CcdB is a bacterial toxin from a family known for poisoning DNA gyrase, and the version targeted here comes from Sphingomonadaceae.

Target sequence: MARFCVHRLPDGVYVLDCQTDLLDHLTTRFVVPLVPLDDVGTPMARLNPQFNVDGHRLVMMTQFSGAVPARSLGKVVLSLRDQDYEISKALDMLIAGF

The site combines strands, loops and short helical stretches. It includes Pro10 and Asp11, a hydrophobic patch around Pro33, Val35 and Phe64, the acidic pair Asp38 and Asp39, and the stretch from Arg71 to Lys75. The binder is an antibody Fv.

Starting design: VH: QVQLQESGPGLVAPSQSLSITCTVSGFSLTDLTINWVRQPPGKGLEWLGMINDEGLTAYNSALKSRLSISKDNSKSQVFLKMNSLHTDDTARYYCARSDGRKKEYWGQGTTLTVSS VL: DIVLTQSPASLSASVGETVTITCRASGNVEIFTAWYQQKQGKSPQLLVYSLRKLADGVPSRFSGSGSGTQYSLKINSLQPEDFGSYYCQHRGFSLATFGGGTKLEIK

Predicted structure:
């Protein structure tokens, strides 16, 4: 498991692991759902950035983040580590408002 | 043709254990997710849990200490096990190929009565 | 865990009327909602998923809408085959929860 890797949950939903690598020993991971753009009405520009994942345009639903058991994460689909800036801005918007 | 059929004991005494089998055809359990849902007589639906293609499970948090879902891909069967039965567990039990998107397939359900 | 409070518990309406069924969540559910129909003696069937998307074969007189914690199913111009029970559902982090249901009866 590594920060900003994309996984699937048991129901097939893509999630972005946003937890720091320094806390890999915890039994939970802090994740954010990535949902198809077609399923989203009007994404917020900063709060809901978009990424290409496995041939899909997915929206980061930051306001629907949460903790899941680490063992419920499927295999790594890909890493979004090179998108650190956009992901961090969305998380800052959720947590601090800026 | 996709089909799911539940089978179980019908009647079980309180404090005993339940095993219900979902037999599937027309698709492979290595490709898809199976959910379990129950419905007490005259009441609403209650999601119990699921098992996916990778064998990962998730359970209703109120029931997870008593539930276990497993599968045998070679027999095309999914198993729901429940321990420490109460009369409140009396319900119709469904298995479904469902992930909450587009098209779902449900079995007809099997009734479990928990009674002395 | 998210709790869904569905209203009304029962509803009587005539063919041709438009009805709305509401589901209120105990927390933010965003677009992670669905609606199911169950006709008497039958298994449930998916109507709406991802808030507003219709499942395969569902007529356009059905529509889903909502935001945040409140979601609705609207049925325009009721038909005889629409009478039965309706359940809202939320799926989050692979857990699912149903609302208490709404029984839609012919007036």

Binder residues are marked VH or VL and numbered sequentially along each chain; unmarked residues belong to CcdB. Each mutant is built on and compared with the best design so far, called the template. Every structure and outcome here is computed, and none is measured.

Could VL Phe32Arg + Lys53Arg cost the binder some of its grip? VL Phe32 packs against Pro33, Val35 and Phe64, while VL Lys53 forms a salt bridge with Asp39.

Prediction: Yes, the grip loosens greatly, and no reliable pose emerges. Placing a charge on a hydrophobic patch is the likelier culprit, but the two replacements cannot be separated.

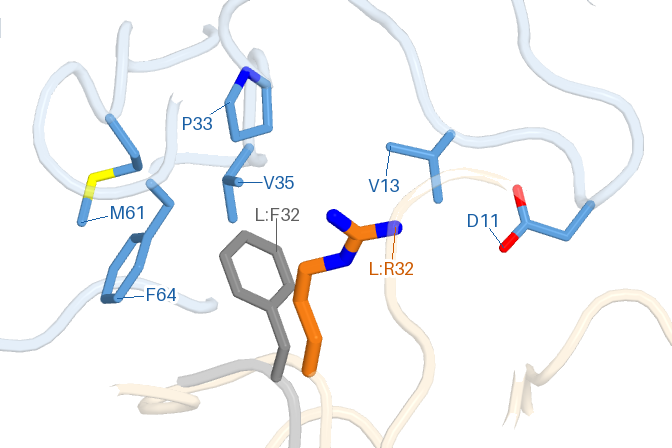
VL Phe32Arg near Pro33, Val35 and Phe64, with the old side chain gray, the new one orange and target residues blue. Only one of the repeated predictions is pictured each time, with dashes for its possible hydrogen bonds; a bond that most other predictions lack is treated as absent in the text.

Is VL Ser94Arg deleterious to binding? This CDR-L3 serine nestles against Pro10 and hydrogen-bonds to both the backbone and side chain of Asp11.

Prediction: Yes, severely, leaving the docking uncertain. Arginine could pair with aspartate in principle, but is probably too big for this spot.

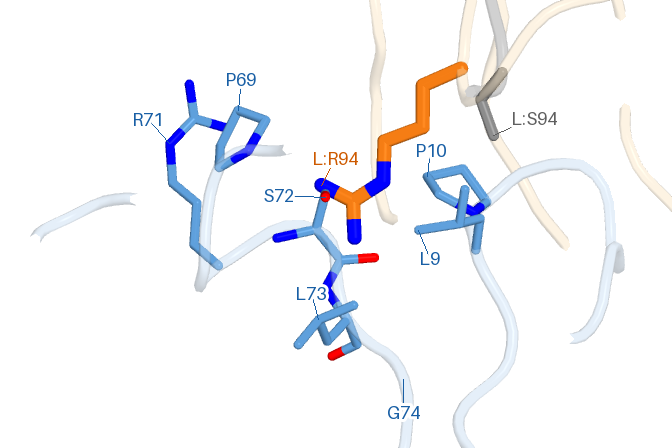
VL Ser94Arg laid onto the template's pose, near Leu9, Pro10 and Ser72.

How does VH Arg101Ile + VL Asn28Asp affect the favourability of binding? VH Arg101 makes a salt bridge with Asp39, and VL Asn28 grazes Gln63 and Phe64.

Prediction: It drops sharply, with no trustworthy pose. Isoleucine cannot make the salt bridge, and both replacements leave the binder more negative against an acidic site, so either may contribute.

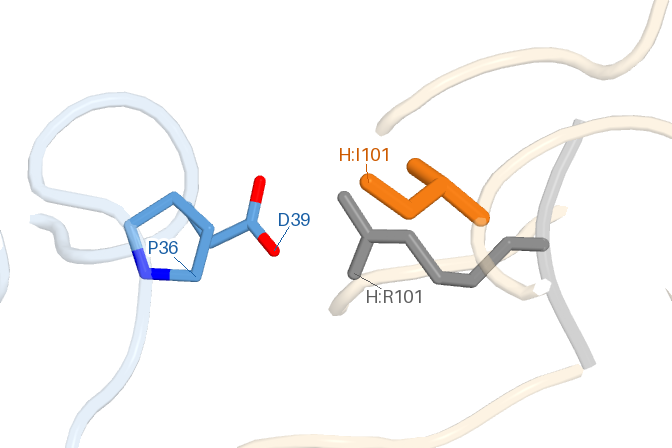
VH Arg101Ile laid onto the template's pose, near Pro36 and Asp39.

True or false: with VL Phe32Tyr, the binder no longer binds as well as the template? This adds one hydroxyl to the CDR-L1 ring resting on Pro33, Val35 and Phe64.

Prediction: True, it binds far less well and has no dependable pose. As with arginine, the patch seems to reject a longer side chain with a polar tip.

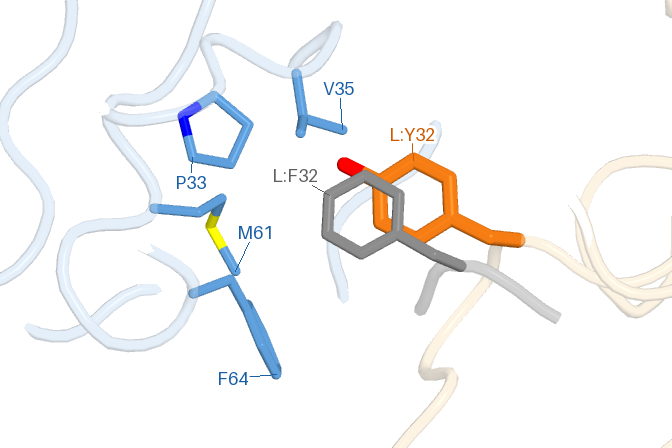
VL Phe32Tyr near Pro33, Val35, Met61 and Phe64.

How does the VL Ser94Thr mutant bind compared with the template? Threonine keeps the hydroxyl that serine offers Asp11 and adds a methyl group.

Prediction: Much more weakly, and its placement is unresolved. Taken with the arginine result, this suggests there is no room for anything larger than serine.

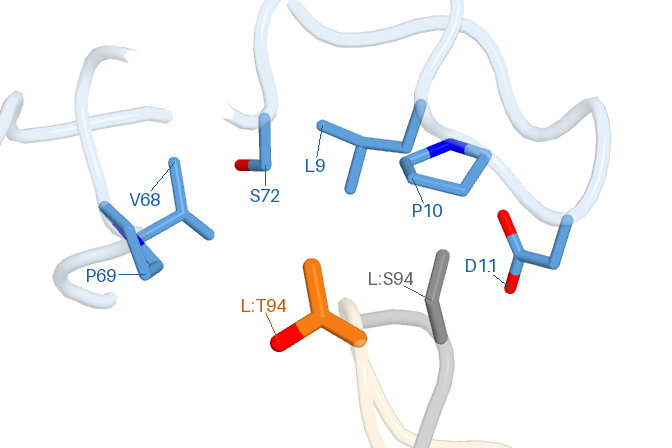
VL Ser94Thr near Pro10, Asp11 and Val68.

Could VH Asn52Trp + VL Ile31Gln loosen the binder's hold? VH Asn52 touches Pro10 and hydrogen-bonds to its backbone, while VL Ile31 leans on Asp39.

Prediction: Yes, drastically, and no convincing complex forms. Tryptophan probably disrupts that hydrogen bond, though the more polar glutamine may share the blame.

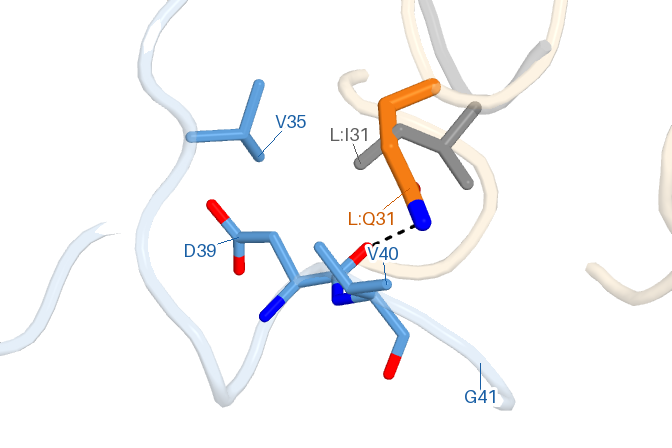
VL Ile31Gln near Val35, Asp39 and Val40.

Is VH Thr33Ile deleterious to binding? The CDR-H1 threonine only brushes Pro10.

Prediction: No, it is advantageous, and the mutant becomes the template. Isoleucine packs against Asp11, probably filling space that the shorter threonine leaves open.

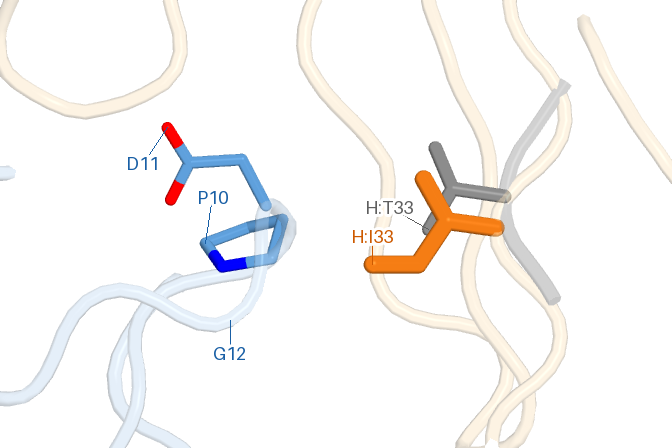
VH Thr33Ile near Pro10, Asp11 and Gly12.

What does VL Val29Tyr do to the favourability of binding? This CDR-L1 valine makes glancing contact with Phe64.

Prediction: It goes down. Tyrosine finds no lasting partner, and VL Ile31 moves from Asp39 to Met61 and Phe64. VL Phe32 loses Val35 and VL Phe93 loses Pro33, suggesting that the bulky ring displaces its neighbours.

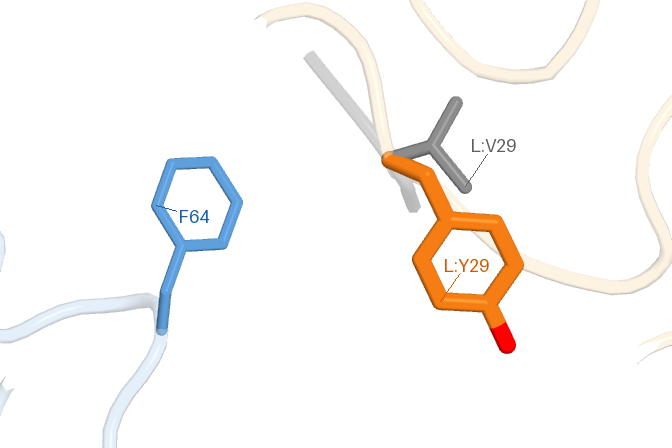
VL Val29Tyr near Phe64.

True or false: VH Thr57Leu leaves the binder worse off than the template? The threonine sits in CDR-H2, just within reach of Pro10.

Prediction: False, it binds better, and this replacement joins the template. Leucine's contact with Pro10 is equally faint, so the contacts do not explain the gain.

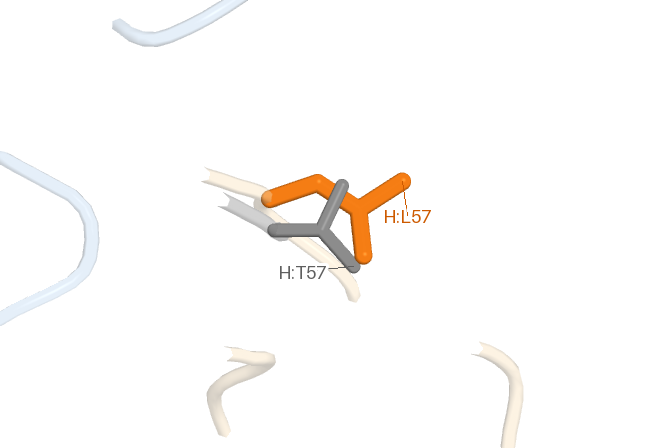
VH Thr57Leu, with no target residue close enough to draw.

How does the VH Leu29Phe mutant compare with the template? This CDR-H1 leucine has no consistent contact with CcdB.

Prediction: It binds about as well, and the template stands. Phenylalanine also stays clear of the target, which probably explains the tolerance.

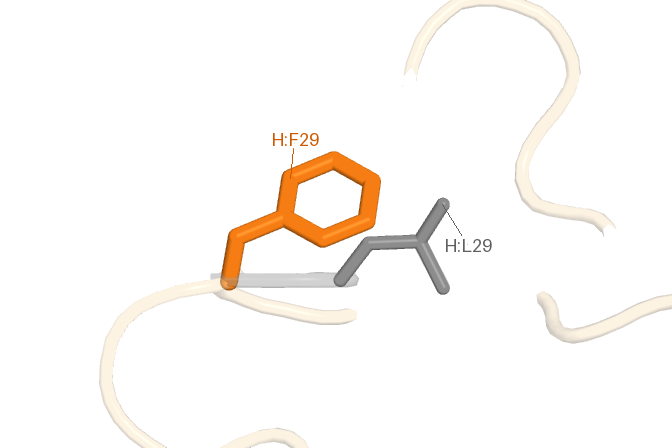
VH Leu29Phe, with no target residue close enough to draw.

Could VH Gly55Asp + VL Gly92Leu cost the binder some grip? Neither glycine, in CDR-H2 and CDR-L3 respectively, reliably touches the target.

Prediction: No, the grip tightens, and both are carried forward. The leucine lightly touches Pro33 and Phe64, while the aspartate gains no steady contact. Extra hydrophobic cover or stiffer loops could be responsible, but neither replacement is tested alone.

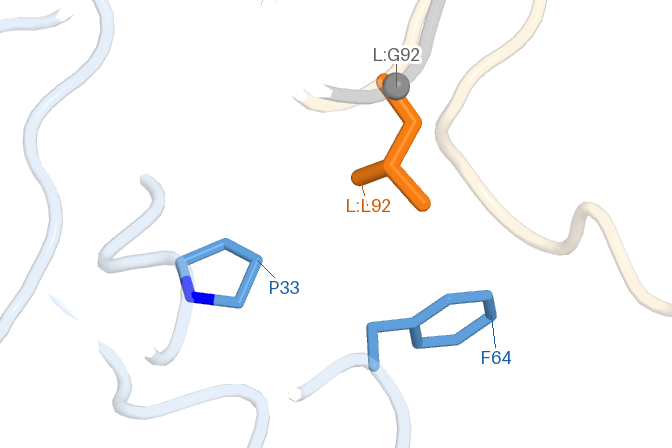
VL Gly92Leu near Pro33 and Phe64.

Is VH Met50Leu harmful to binding? The CDR-H2 methionine lies against Pro10 and Asp11.

Prediction: No, it is roughly neutral, and methionine stays. Leucine keeps both contacts, so a similarly sized hydrophobic side chain seems sufficient.

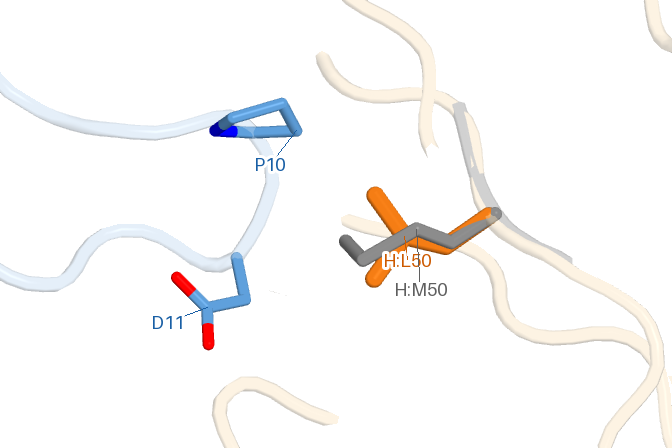
VH Met50Leu near Pro10 and Asp11.

How is the favourability of binding affected by VL Glu30Ser? The CDR-L1 glutamate rests on Phe64.

Prediction: It is essentially unaffected, and the template is kept. Serine still meets Phe64, suggesting that the charge is dispensable. Elsewhere, VH Lys64 no longer sits near the like-charged Arg71, without evident net benefit.

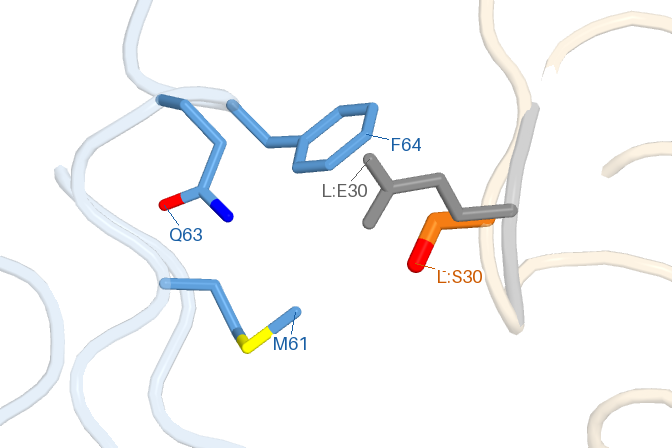
VL Glu30Ser near Met61, Gln63 and Phe64.

True or false: with VL Ser50Thr, the binder falls behind the template? This CDR-L2 serine touches Asp39 and hydrogen-bonds to it.

Prediction: False, it binds about equally, and serine is retained. Threonine keeps the packing but loses the hydrogen bond, while VL Lys53 gains packing against Asp38. The bond may be minor, or the new contact may offset its loss.

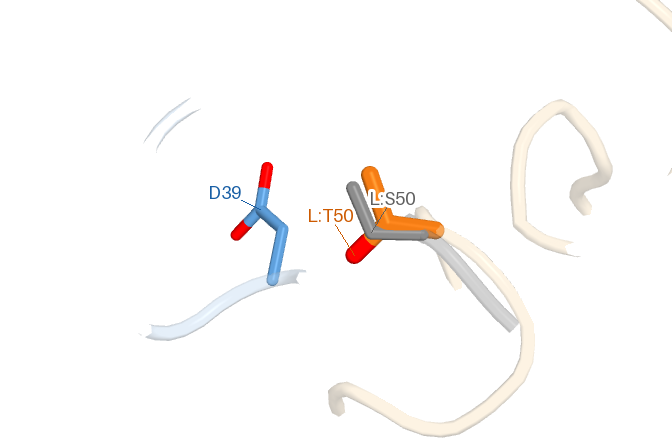
VL Ser50Thr near Asp39.

How does the VL Arg91Lys mutant bind relative to the template? The CDR-L3 arginine packs against Asp11.

Prediction: Much as the template does, so it is not adopted. Lysine only skims Asp11, and VL Lys53 again settles against Asp38. Keeping the positive charge may be enough, though no uncharged residue is tried.

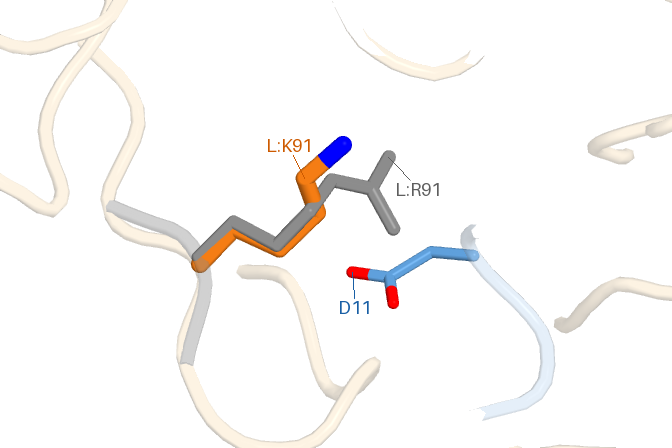
VL Arg91Lys near Asp11.

Could VH Asn52Phe weaken the binder's grip? The CDR-H2 asparagine packs against Pro10 and hydrogen-bonds to its backbone.

Prediction: Yes, greatly. Phenylalanine still touches Pro10 but cannot make the hydrogen bond. VH Met50 loses Pro10 and Asp11, and VH Glu54 loses its bond to the Lys75 backbone. New salt bridges from VH Asp53 and VH Asp55 to Arg71, and contact between VH Leu56 and Pro69, fail to compensate. As the tryptophan mutant also suggests, a compact polar residue here probably holds the loop in place.

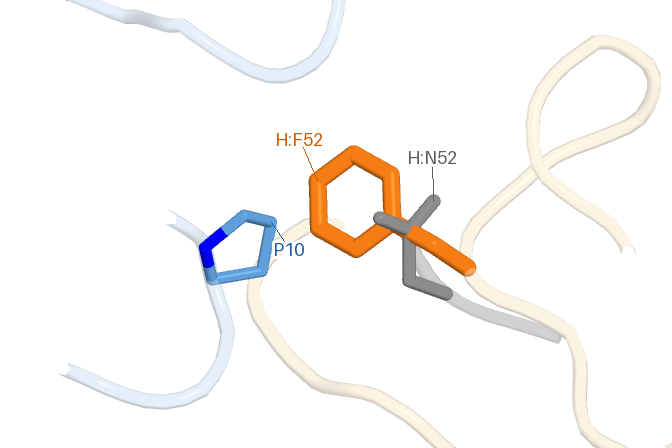
VH Asn52Phe near Pro10, with the old binder laid onto the new pose.

Is VH Leu56Trp + VL Asn28Asp deleterious to binding? VH Leu56 fits against Pro10, Ser72 and Leu73, while VL Asn28 brushes Phe64.

Prediction: Yes, it is deleterious. Tryptophan keeps Pro10 but trades Ser72 and Leu73 for Gly74, and the bond from VH Glu54 to the Lys75 backbone disappears. The aspartate presses against Phe64. An oversized ring is a plausible cause, but VL Asn28Asp appears only in weaker double mutants and cannot be cleared.

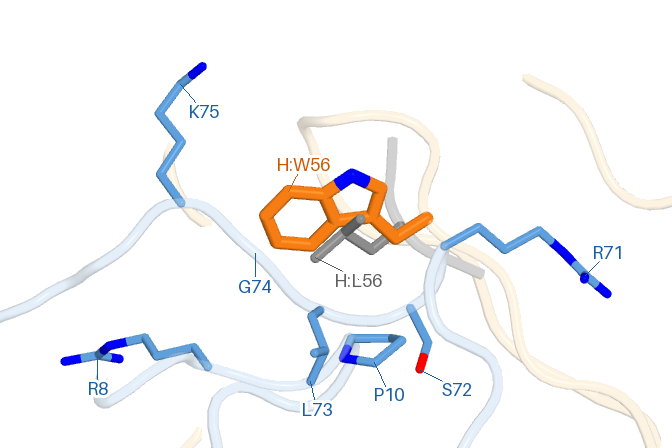
VH Leu56Trp near Pro10, Ser72, Leu73, Gly74 and Lys75.

The best design overall carries VH Thr33Ile + Gly55Asp + Thr57Leu with VL Gly92Leu. It is predicted to bind far better than the starting design, with a confidently modelled interface.

Final design: VH: QVQLQESGPGLVAPSQSLSITCTVSGFSLTDLIINWVRQPPGKGLEWLGMINDEDLLAYNSALKSRLSISKDNSKSQVFLKMNSLHTDDTARYYCARSDGRKKEYWGQGTTLTVSS VL: DIVLTQSPASLSASVGETVTITCRASGNVEIFTAWYQQKQGKSPQLLVYSLRKLADGVPSRFSGSGSGTQYSLKINSLQPEDFGSYYCQHRLFSLATFGGGTKLEIK

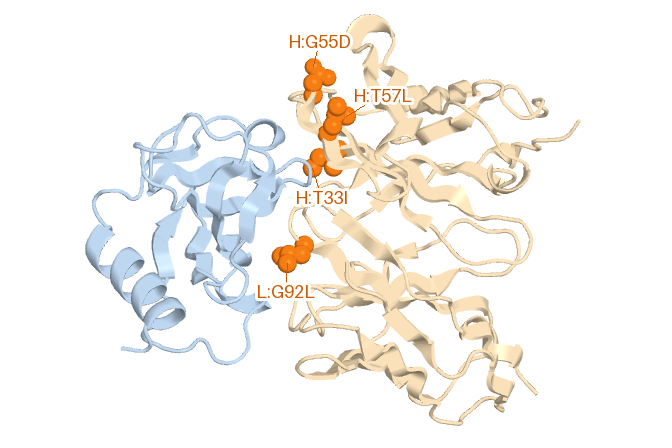
The final complex, with the target pale blue, the binder pale orange and side chains that differ from the start as orange spheres.

So what does CcdB want from a binder? Around Pro10 and Asp11, the predictions favor small hydrogen-bonding side chains at VL Ser94 and VH Asn52, flanked by aliphatic ones at VH Ile33, VH Met50 (or leucine) and VH Leu56. On the hydrophobic patch they favor the nonpolar ring of VL Phe32, alongside VL Phe93, which is never varied but spans Leu9, Val31, Pro33 and Val68. Positive charge appears to suit Asp38 and Asp39, which VL Lys53 bridges in the final model.

The predicted gains come from positions that start with little or no contact, mostly through added aliphatic side chains. The predictions advise against enlarging VL Ser94, adding a polar tip to VL Phe32, and putting aromatic rings at VH Asn52, VL Val29 or, less certainly, VH Leu56.